The binder covers a patch of loops and helices on tum1, a probable 3-mercaptopyruvate sulfurtransferase from Schizosaccharomyces pombe. This surface mixes hydrophobic side chains with exposed backbone and charged groups, and the 80-residue minibinder meets it with two helices.

Target sequence: MFSVGKKISFILPIKGVLQKLKDNAQKTVLLDATWYLPTDTKNGKKEYLESRLPGAQYFDIDEAKDHKNPLPHMLPPADEFASYVGKLGIDRNTNVIIYDRKGFFSSPRVFWTFKVFGHEHVFLFPNAFNAWKTEGLELETGEPRTPKPVVYEGAKLNKDLVASFDDIVKVIESPDAAGVHIVDARAHERFLGNVPESRPGLASGHIPTSINIPFTETTAAGITAPKPEEDLEKVFSSHGLTDKSVPIITSCGSGVTASVLFAALKECGFKDVRVYDESWSGYGKRANEDSSLLATGP

Starting binder: DKYVRIRISGVDPELLRRFAEEVIRIAERYGVKVEIYVDGDTIEITLRGLSEDTAEWLIFYLRWLAYELGIKVEVEFRKE

Predicted structure:
């Protein structure tokens, strides 16, 4: 939740999570957003079915997507988002607390998705399983709880949180006039264009004018938690991102790690941050056909 | 006692060198010991002196990096 005159963090420690779970005045739903890379044999839904935080529902980023779009993980239409989360027992007034087993990897994508559709009561719980155990609390096993479906009203895409390909083109065609930083969460060698893309038809390189901040620079001990705010500010300032009013568009391979950067930037008070949902999966195809869209090297 | 083992084969030698350099860099930062064995076009990297928590996030980080670089890796974690 963001408010004028007072910063309220959407990244909750366990004490804050437990306080919201105890609150009888407002319903709280925990979401397990665990997602694994395509090259991993693990499956997030299968793990969720084995154990979860008590009462957690599973949010599947591969189901809650635009099924008519061949690109991975594209935002669903607003009515399909509403239907999906309504089946999980989430209405507009529900506190949604999102975790994943990796601590701070796939949960920011789901956080961003809720923000995009105007859900203000949404929070991230990093390092959830370890924090839960340290507090002496038990996981839930056996059959997951069945939520009572509700109607989710008023889902509407907030264009201020999403960048399109046309938005990217405007930035690269007039970089001084645009005044926007494009920030790429991919690994450095992939950004440079030094490795081939795994999918055919994608150019190797990056969006002209973009800055590379691999998402792991913003996390502690790998990906288990975000860095503290003051360390995040050092990461961003070392890349020239010091003016919190300058618009930023984050990108990556498919929009998952770009959302990690989105969350980190918002935690640091950057006011205008958007995710380029297509990311390299869409852009790289166009850049393969039009070299004016492609940069390589530093 | 505990170790992480990474096996890679059939990868461009320059890319293998860059990946190995990153593994060494991470290992040094976290006080993890590295052993590298080369057999033909196969490289085996063994990481030792790490806690279970360090091994878990390190495996994920290295899988993410390998995915980003288009490298196929076999990763195992053993408790000896």
């Amino acid at each position: 939740m963001f408010s004028v005159g007072k910063k309220i963090s959407f990244i909750l420690p366990i004490k804050g999570v437990l306080q919201k779970l105890k609150d009888n005045a407002q319903k709280t739903v925990l979401l397990d957003a665990t997602w694994y890379l395509p090259t991993d044999t693990k499956n997030g839904k299968k793990e969720y079915l084995e154990s979860r935080l008590p009462g957690a529902q599973y949010f599947d980023i591969d189901e809650a997507k635009d099924h008519k779009n061949p690109l991975p993980h594209m935002l669903p239409p607003a009515d399909e988002f509403a239907s999906y989360v309504g089946k999980l027992g989430i209405d507009r007034n529900t506190n949604v607390i999102i975790y994943d087993r990796k601590g701070f990897f796939s949960s920011p994508r789901v956080f961003w998705t809720f923000k995009v559709f105007g859900h203000e009561h949404v929070f991230l719980f990093p390092n959830a399983f370890n924090a839960w155990k340290t507090e002496g609390l038990e996981l839930e096993t056996g059959e997951p709880r069945t939520p009572k479906p509700v109607v989710y009203e008023g889902a509407k895409l907030n264009k201020d949180l999403v960048a399109s390909f046309d938005d990217i083109v405007k930035v690269i065609e007039s970089p001084d006039a645009a005044g926007v930083h494009i920030v790429d969460a991919r690994a450095h060698e992939r950004f440079l264009g030094n490795v081939p893309e795994s999918r055919p038809g994608l150019a190797s390189g990056h969006i002209p004018t973009s800055i590379n901040i691999p998402f792991t620079e913003t996390t502690a001990a790998g990906i288990t938690a975000p860095k503290p705010e003051e360390d995040l500010e050092k990461v961003f300032s070392s890349h020239g991102l010091t003016d919190k009013s300058v618009p930023i568009i984050t990108s990556c391979g498919s929009g998952v790690t770009a959302s990690v950067l989105f969350a980190a930037l918002k935690e640091c008070g950057f006011k205008d941050v958007r995710v380029y949902d297509e990311s390299w999966s869409g852009y790289g195809k166009r850049a393969n056909e039009d070299s004016s869209l492609l940069a390589t090297g530093p | 006692d505990k170790y992480v083992r990474i096996r890679i084969s059939g990868v461009d030698p320059e890319l293998l060198r860059r990946f190995a350099e990153e593994v060494i860099r991470i290992a040094e930062r976290y006080g993890v010991k590295v052993e590298i064995y080369v057999d033909g076009d196969t490289i085996e990297i063994t990481l030792r002196g790490l806690s279970e928590d360090t091994a878990e996030w390190l495996i994920f980080y290295l899988r993410w990096l390998a995915y980003e670089l288009g490298i196929k890796v076999e990763v195992e974690f053993r408790k000896e």

Nothing here is measured in a lab: the structures and the effect of each change are all computed. Each mutant is built on the incumbent, the best design so far, and compared with it.

## Mutant 1: R18K + T54L

R18K + T54L leaves predicted binding about the same and is not kept. On binder helix 1, lysine preserves arginine's positive charge and its salt bridge to target E189. On helix 2, leucine reaches target A221 and G222 where threonine had no steady contact, but binder W57 loses target G222 and binder F60 loses target I223. The gains and losses may cancel.

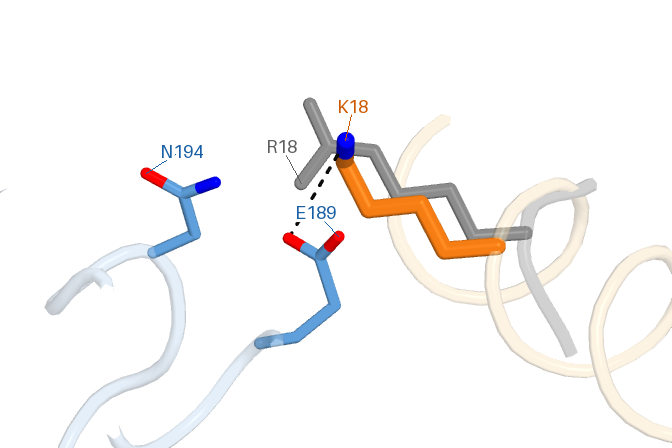
R18K beside target E189 and N194, with the old side chain gray, the new one orange and target residues blue. Throughout, dashed lines are the polar contacts of just the one model drawn; only those that persist from model to model count as bonds in the text.

## Mutant 2: T46V

T46V has no appreciable effect on expected affinity, so the starting design stays. Valine swaps a hydroxyl for a methyl on binder strand 3, where neither residue engages the target.

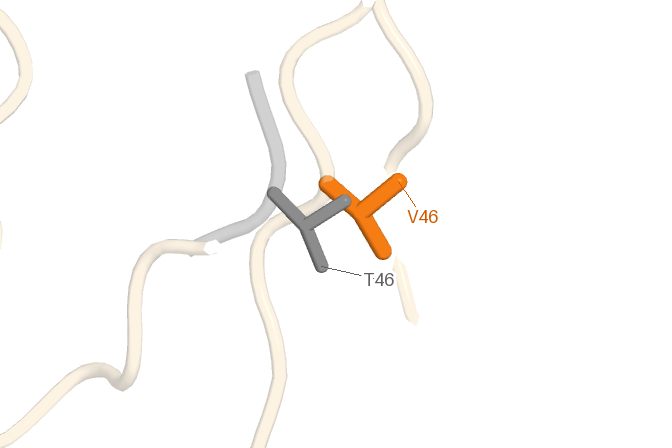
T46V, with no target residue near enough to draw.

## Mutant 3: W64M

W64M is predicted to bind far worse and is dropped. The tryptophan on helix 2 nestles against target L37, A187, F215 and T216; with methionine, the binder cannot be reliably placed. A slim, flexible side chain probably cannot replace the broad ring that spans these separate target segments.

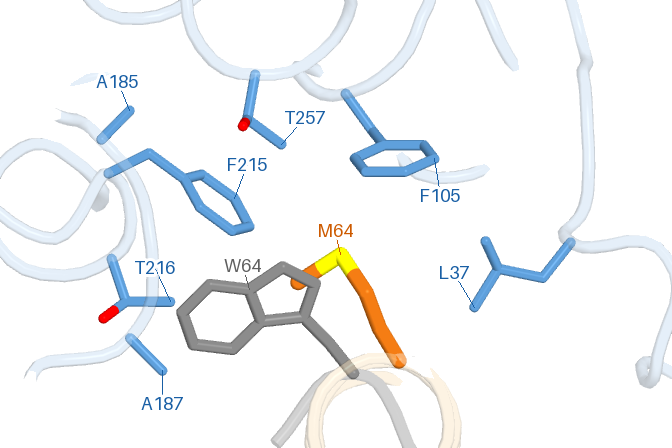
W64M among target residues including L37, A187, F215 and T216.

## Mutant 4: K2V + V75I

With K2V + V75I, modelled binding is essentially unchanged, and neither is retained. Binder positions 2, in a loop, and 75, on strand 4, lack steady target contacts before and after. A new hydrogen bond from binder W57 to the target A221 backbone brings no evident benefit.

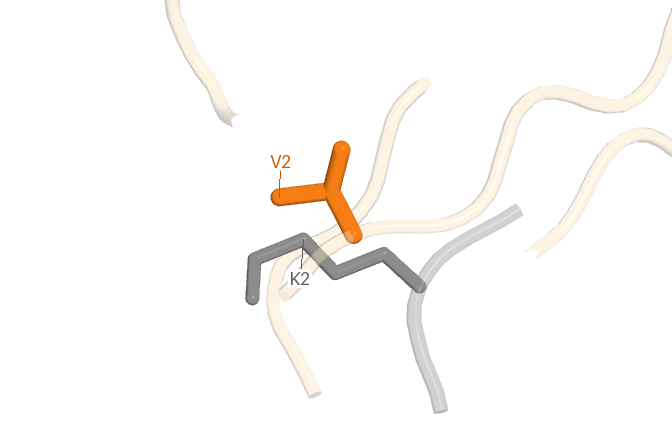
K2V, with no target residue in drawing range.

## Mutant 5: R29E + T42K

R29E + T42K is expected to enhance affinity slightly and becomes the incumbent. Neither site, on helix 1 and strand 3 respectively, holds a target contact in either form. Elsewhere, binder Y30 now rests against target A221 and hydrogen-bonds to its backbone, while binder W57 reaches target T224. The altered charges may act indirectly, but their contributions cannot be separated.

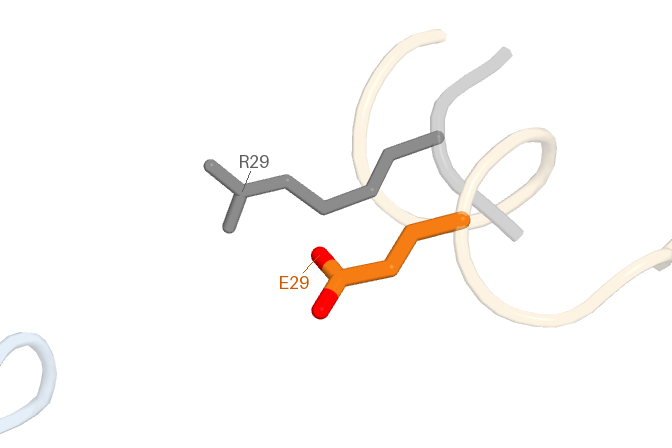
R29E, without any target residue close enough to show.

## Mutant 6: R18K + V32I + V75I

The prediction for R18K + V32I + V75I is level with the incumbent, which stays. Lysine again pairs with target E189, and the isoleucines, in a loop and strand 4, add bulk off the interface. Binder Y30 loses its hold on target A221 at no apparent net cost.

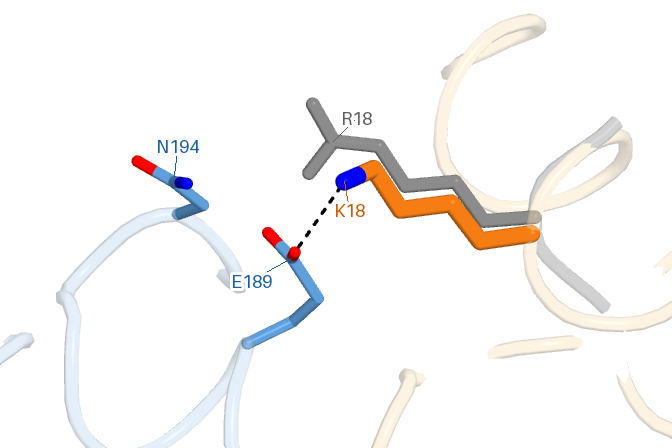
R18K with target E189 and N194.

## Mutant 7: E68W

E68W is expected to reduce affinity sharply and is discarded. The glutamate on helix 2 forms a salt bridge with target R190 and accepts a hydrogen bond from the target A187 backbone. Tryptophan can do neither and is much bulkier, which plausibly explains why no dependable bound arrangement emerges.

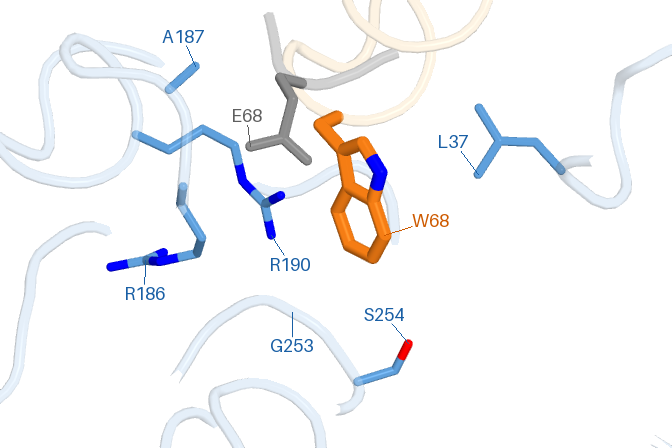
E68W amid target residues including L37, R186, A187 and R190.

## Mutant 8: R18K + K42T + V75I

R18K + K42T + V75I is predicted to bind about as well as the incumbent and is set aside. The salt bridge to target E189 survives, and binder positions 42 and 75 remain off the interface. Since this undoes T42K, that lysine appears dispensable, at least in this combination.

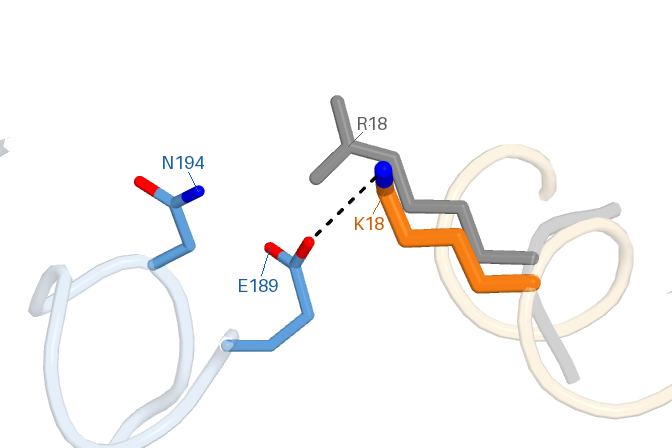
Target E189 and N194 next to the binder's R18K.

## Mutant 9: R18K + L69M

R18K + L69M is predicted to bind better, and both substitutions carry forward. Lysine keeps the salt bridge to target E189, methionine on helix 2 leans on E189 as leucine did, and binder L15 now touches it too. Flexible methionine might let this cluster settle more comfortably. Although earlier mutants containing R18K were neutral, L69M is not tested alone, so the gain belongs to the pair.

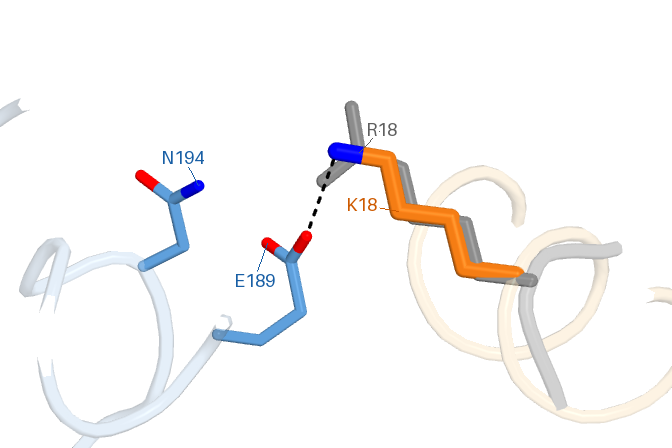
R18K shown against target E189 and N194.

## Mutant 10: K33E + E56D

Expected affinity hardly moves with K33E + E56D, so the incumbent stands. Binder position 33 on strand 2 has no steady partner on the target. On helix 2, E56 only grazes target K102, whereas the shorter aspartate forms salt bridges with target K42 and K102. Such pairs may recover little more than the cost of displacing water from the charges.

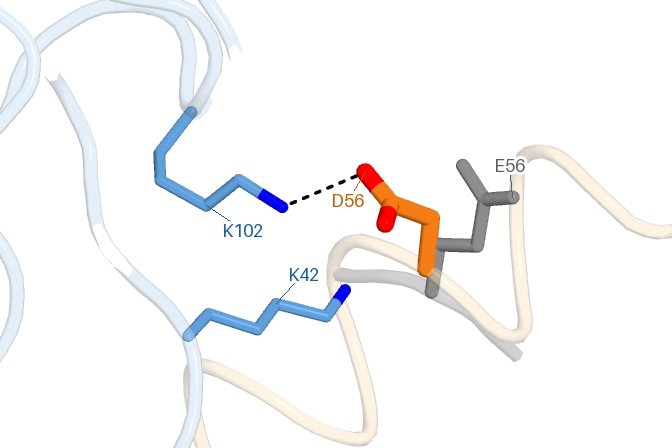
E56D with target K42 and K102.

## Mutant 11: V32I + D39E + V75I

V32I + D39E + V75I makes no real difference to predicted binding and is not adopted. All three are conservative changes outside the interface. Binder E56 picks up salt bridges to target K42 and K102, again without a net gain, while binder Y30 and W64 lose some packing.

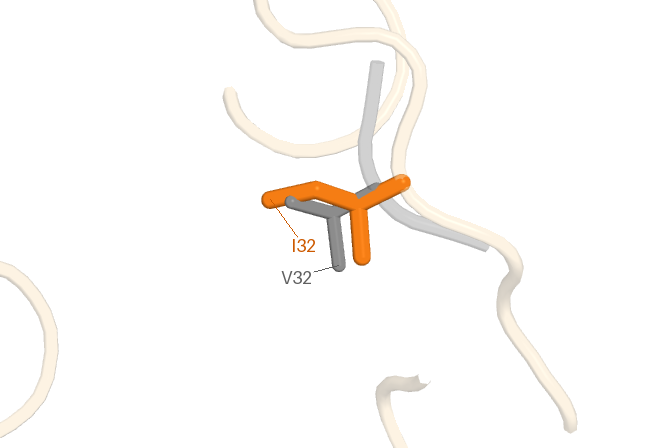
V32I, too far from the target for any of its residues to appear.

## Mutant 12: T46V

T46V, now on the updated incumbent, is again neutral for modelled affinity and is left out. This strand position still makes no lasting target contact with either side chain.

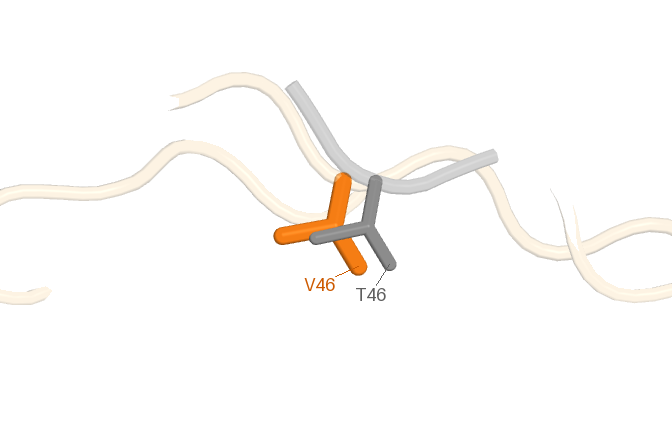
T46V, with no target residue close enough to include.

## Mutant 13: G40N + D53Y

G40N + D53Y is predicted to bind slightly better and takes over as the incumbent. Loop position 40 stays off the interface. On helix 2, where aspartate had no steady contact, tyrosine hydrogen-bonds to target N127 and lies against target N130. A long aromatic side chain with a polar tip suits these amides and is a plausible source of the gain, though G40N cannot be excluded.

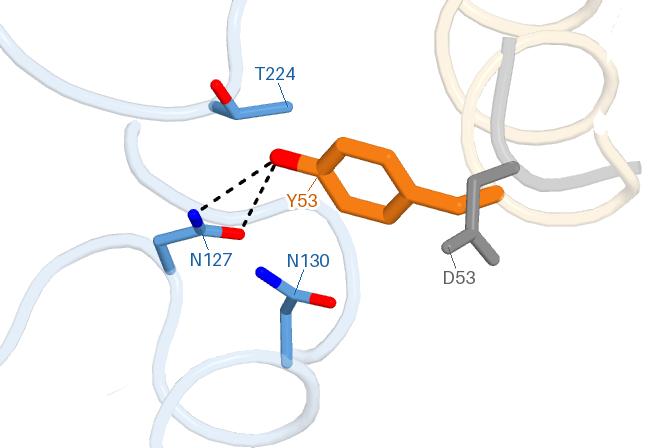
D53Y near target N127, N130 and T224.

## Mutant 14: W57S + F60L

W57S + F60L is expected to reduce affinity slightly, so both helix 2 aromatics stay. Serine gives up tryptophan's packing against target A221, G222 and T224 for a hydrogen bond to the target K102 backbone. Leucine keeps phenylalanine's target partners, Y36, K102, F105 and I223. The smaller side chains probably bury less surface, perhaps partly offset as binder Y30 reaches target G222 and binder Y53 reaches target T224.

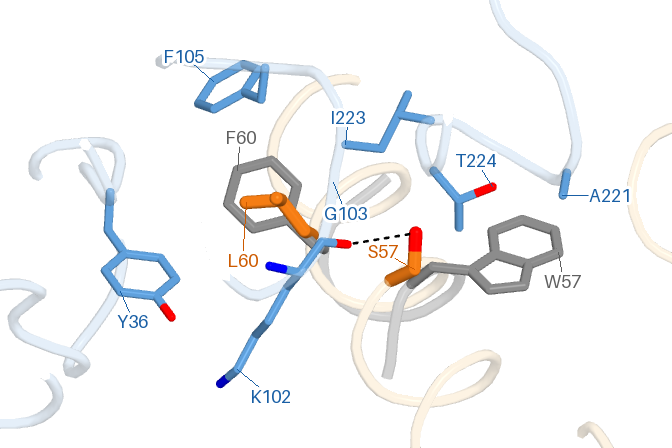
F60L and W57S with target residues including Y36, K102, F105, A221 and I223.

## The resulting design

The best design is mutant 13, which carries R18K + R29E + G40N + T42K + D53Y + L69M and is predicted to bind far better than the start.

Final binder: DKYVRIRISGVDPELLRKFAEEVIRIAEEYGVKVEIYVDNDKIEITLRGLSEYTAEWLIFYLRWLAYEMGIKVEVEFRKE

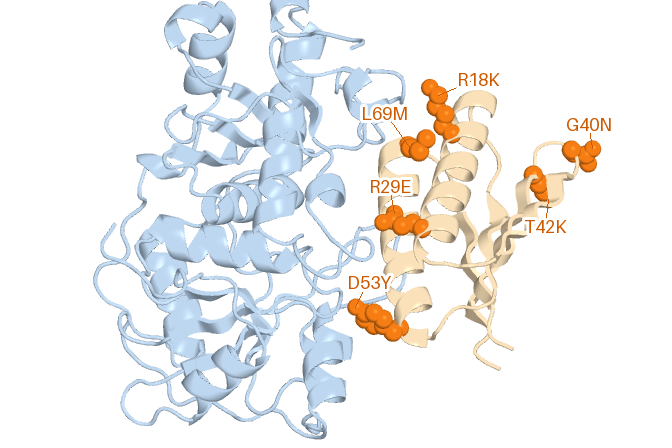
The whole final complex, with the target pale blue, the binder pale orange and side chains that differ from the start as orange spheres.

The predictions favor an interface built on binder helix 2. They call for a large aromatic at position 64, against target L37, A187, F215 and T216, and a carboxylate at 68, facing target R190 and the A187 backbone. Binder Y61 and Y67 pack nearby but are untested. Aromatics at 57 and 60 are mildly preferred as a pair, and tyrosine at 53 extends the contact toward target N127 and N130.

On binder helix 1, either arginine or lysine at 18 can pair with target E189, and the favored combination is lysine there with methionine at 69. The predictions give little reason to add salt bridges to target K42 and K102 or to make conservative swaps in the binder's strands. Above all, they argue against trading the ring of binder W64 for a slimmer chain, or the charge of binder E68 for aromatic bulk.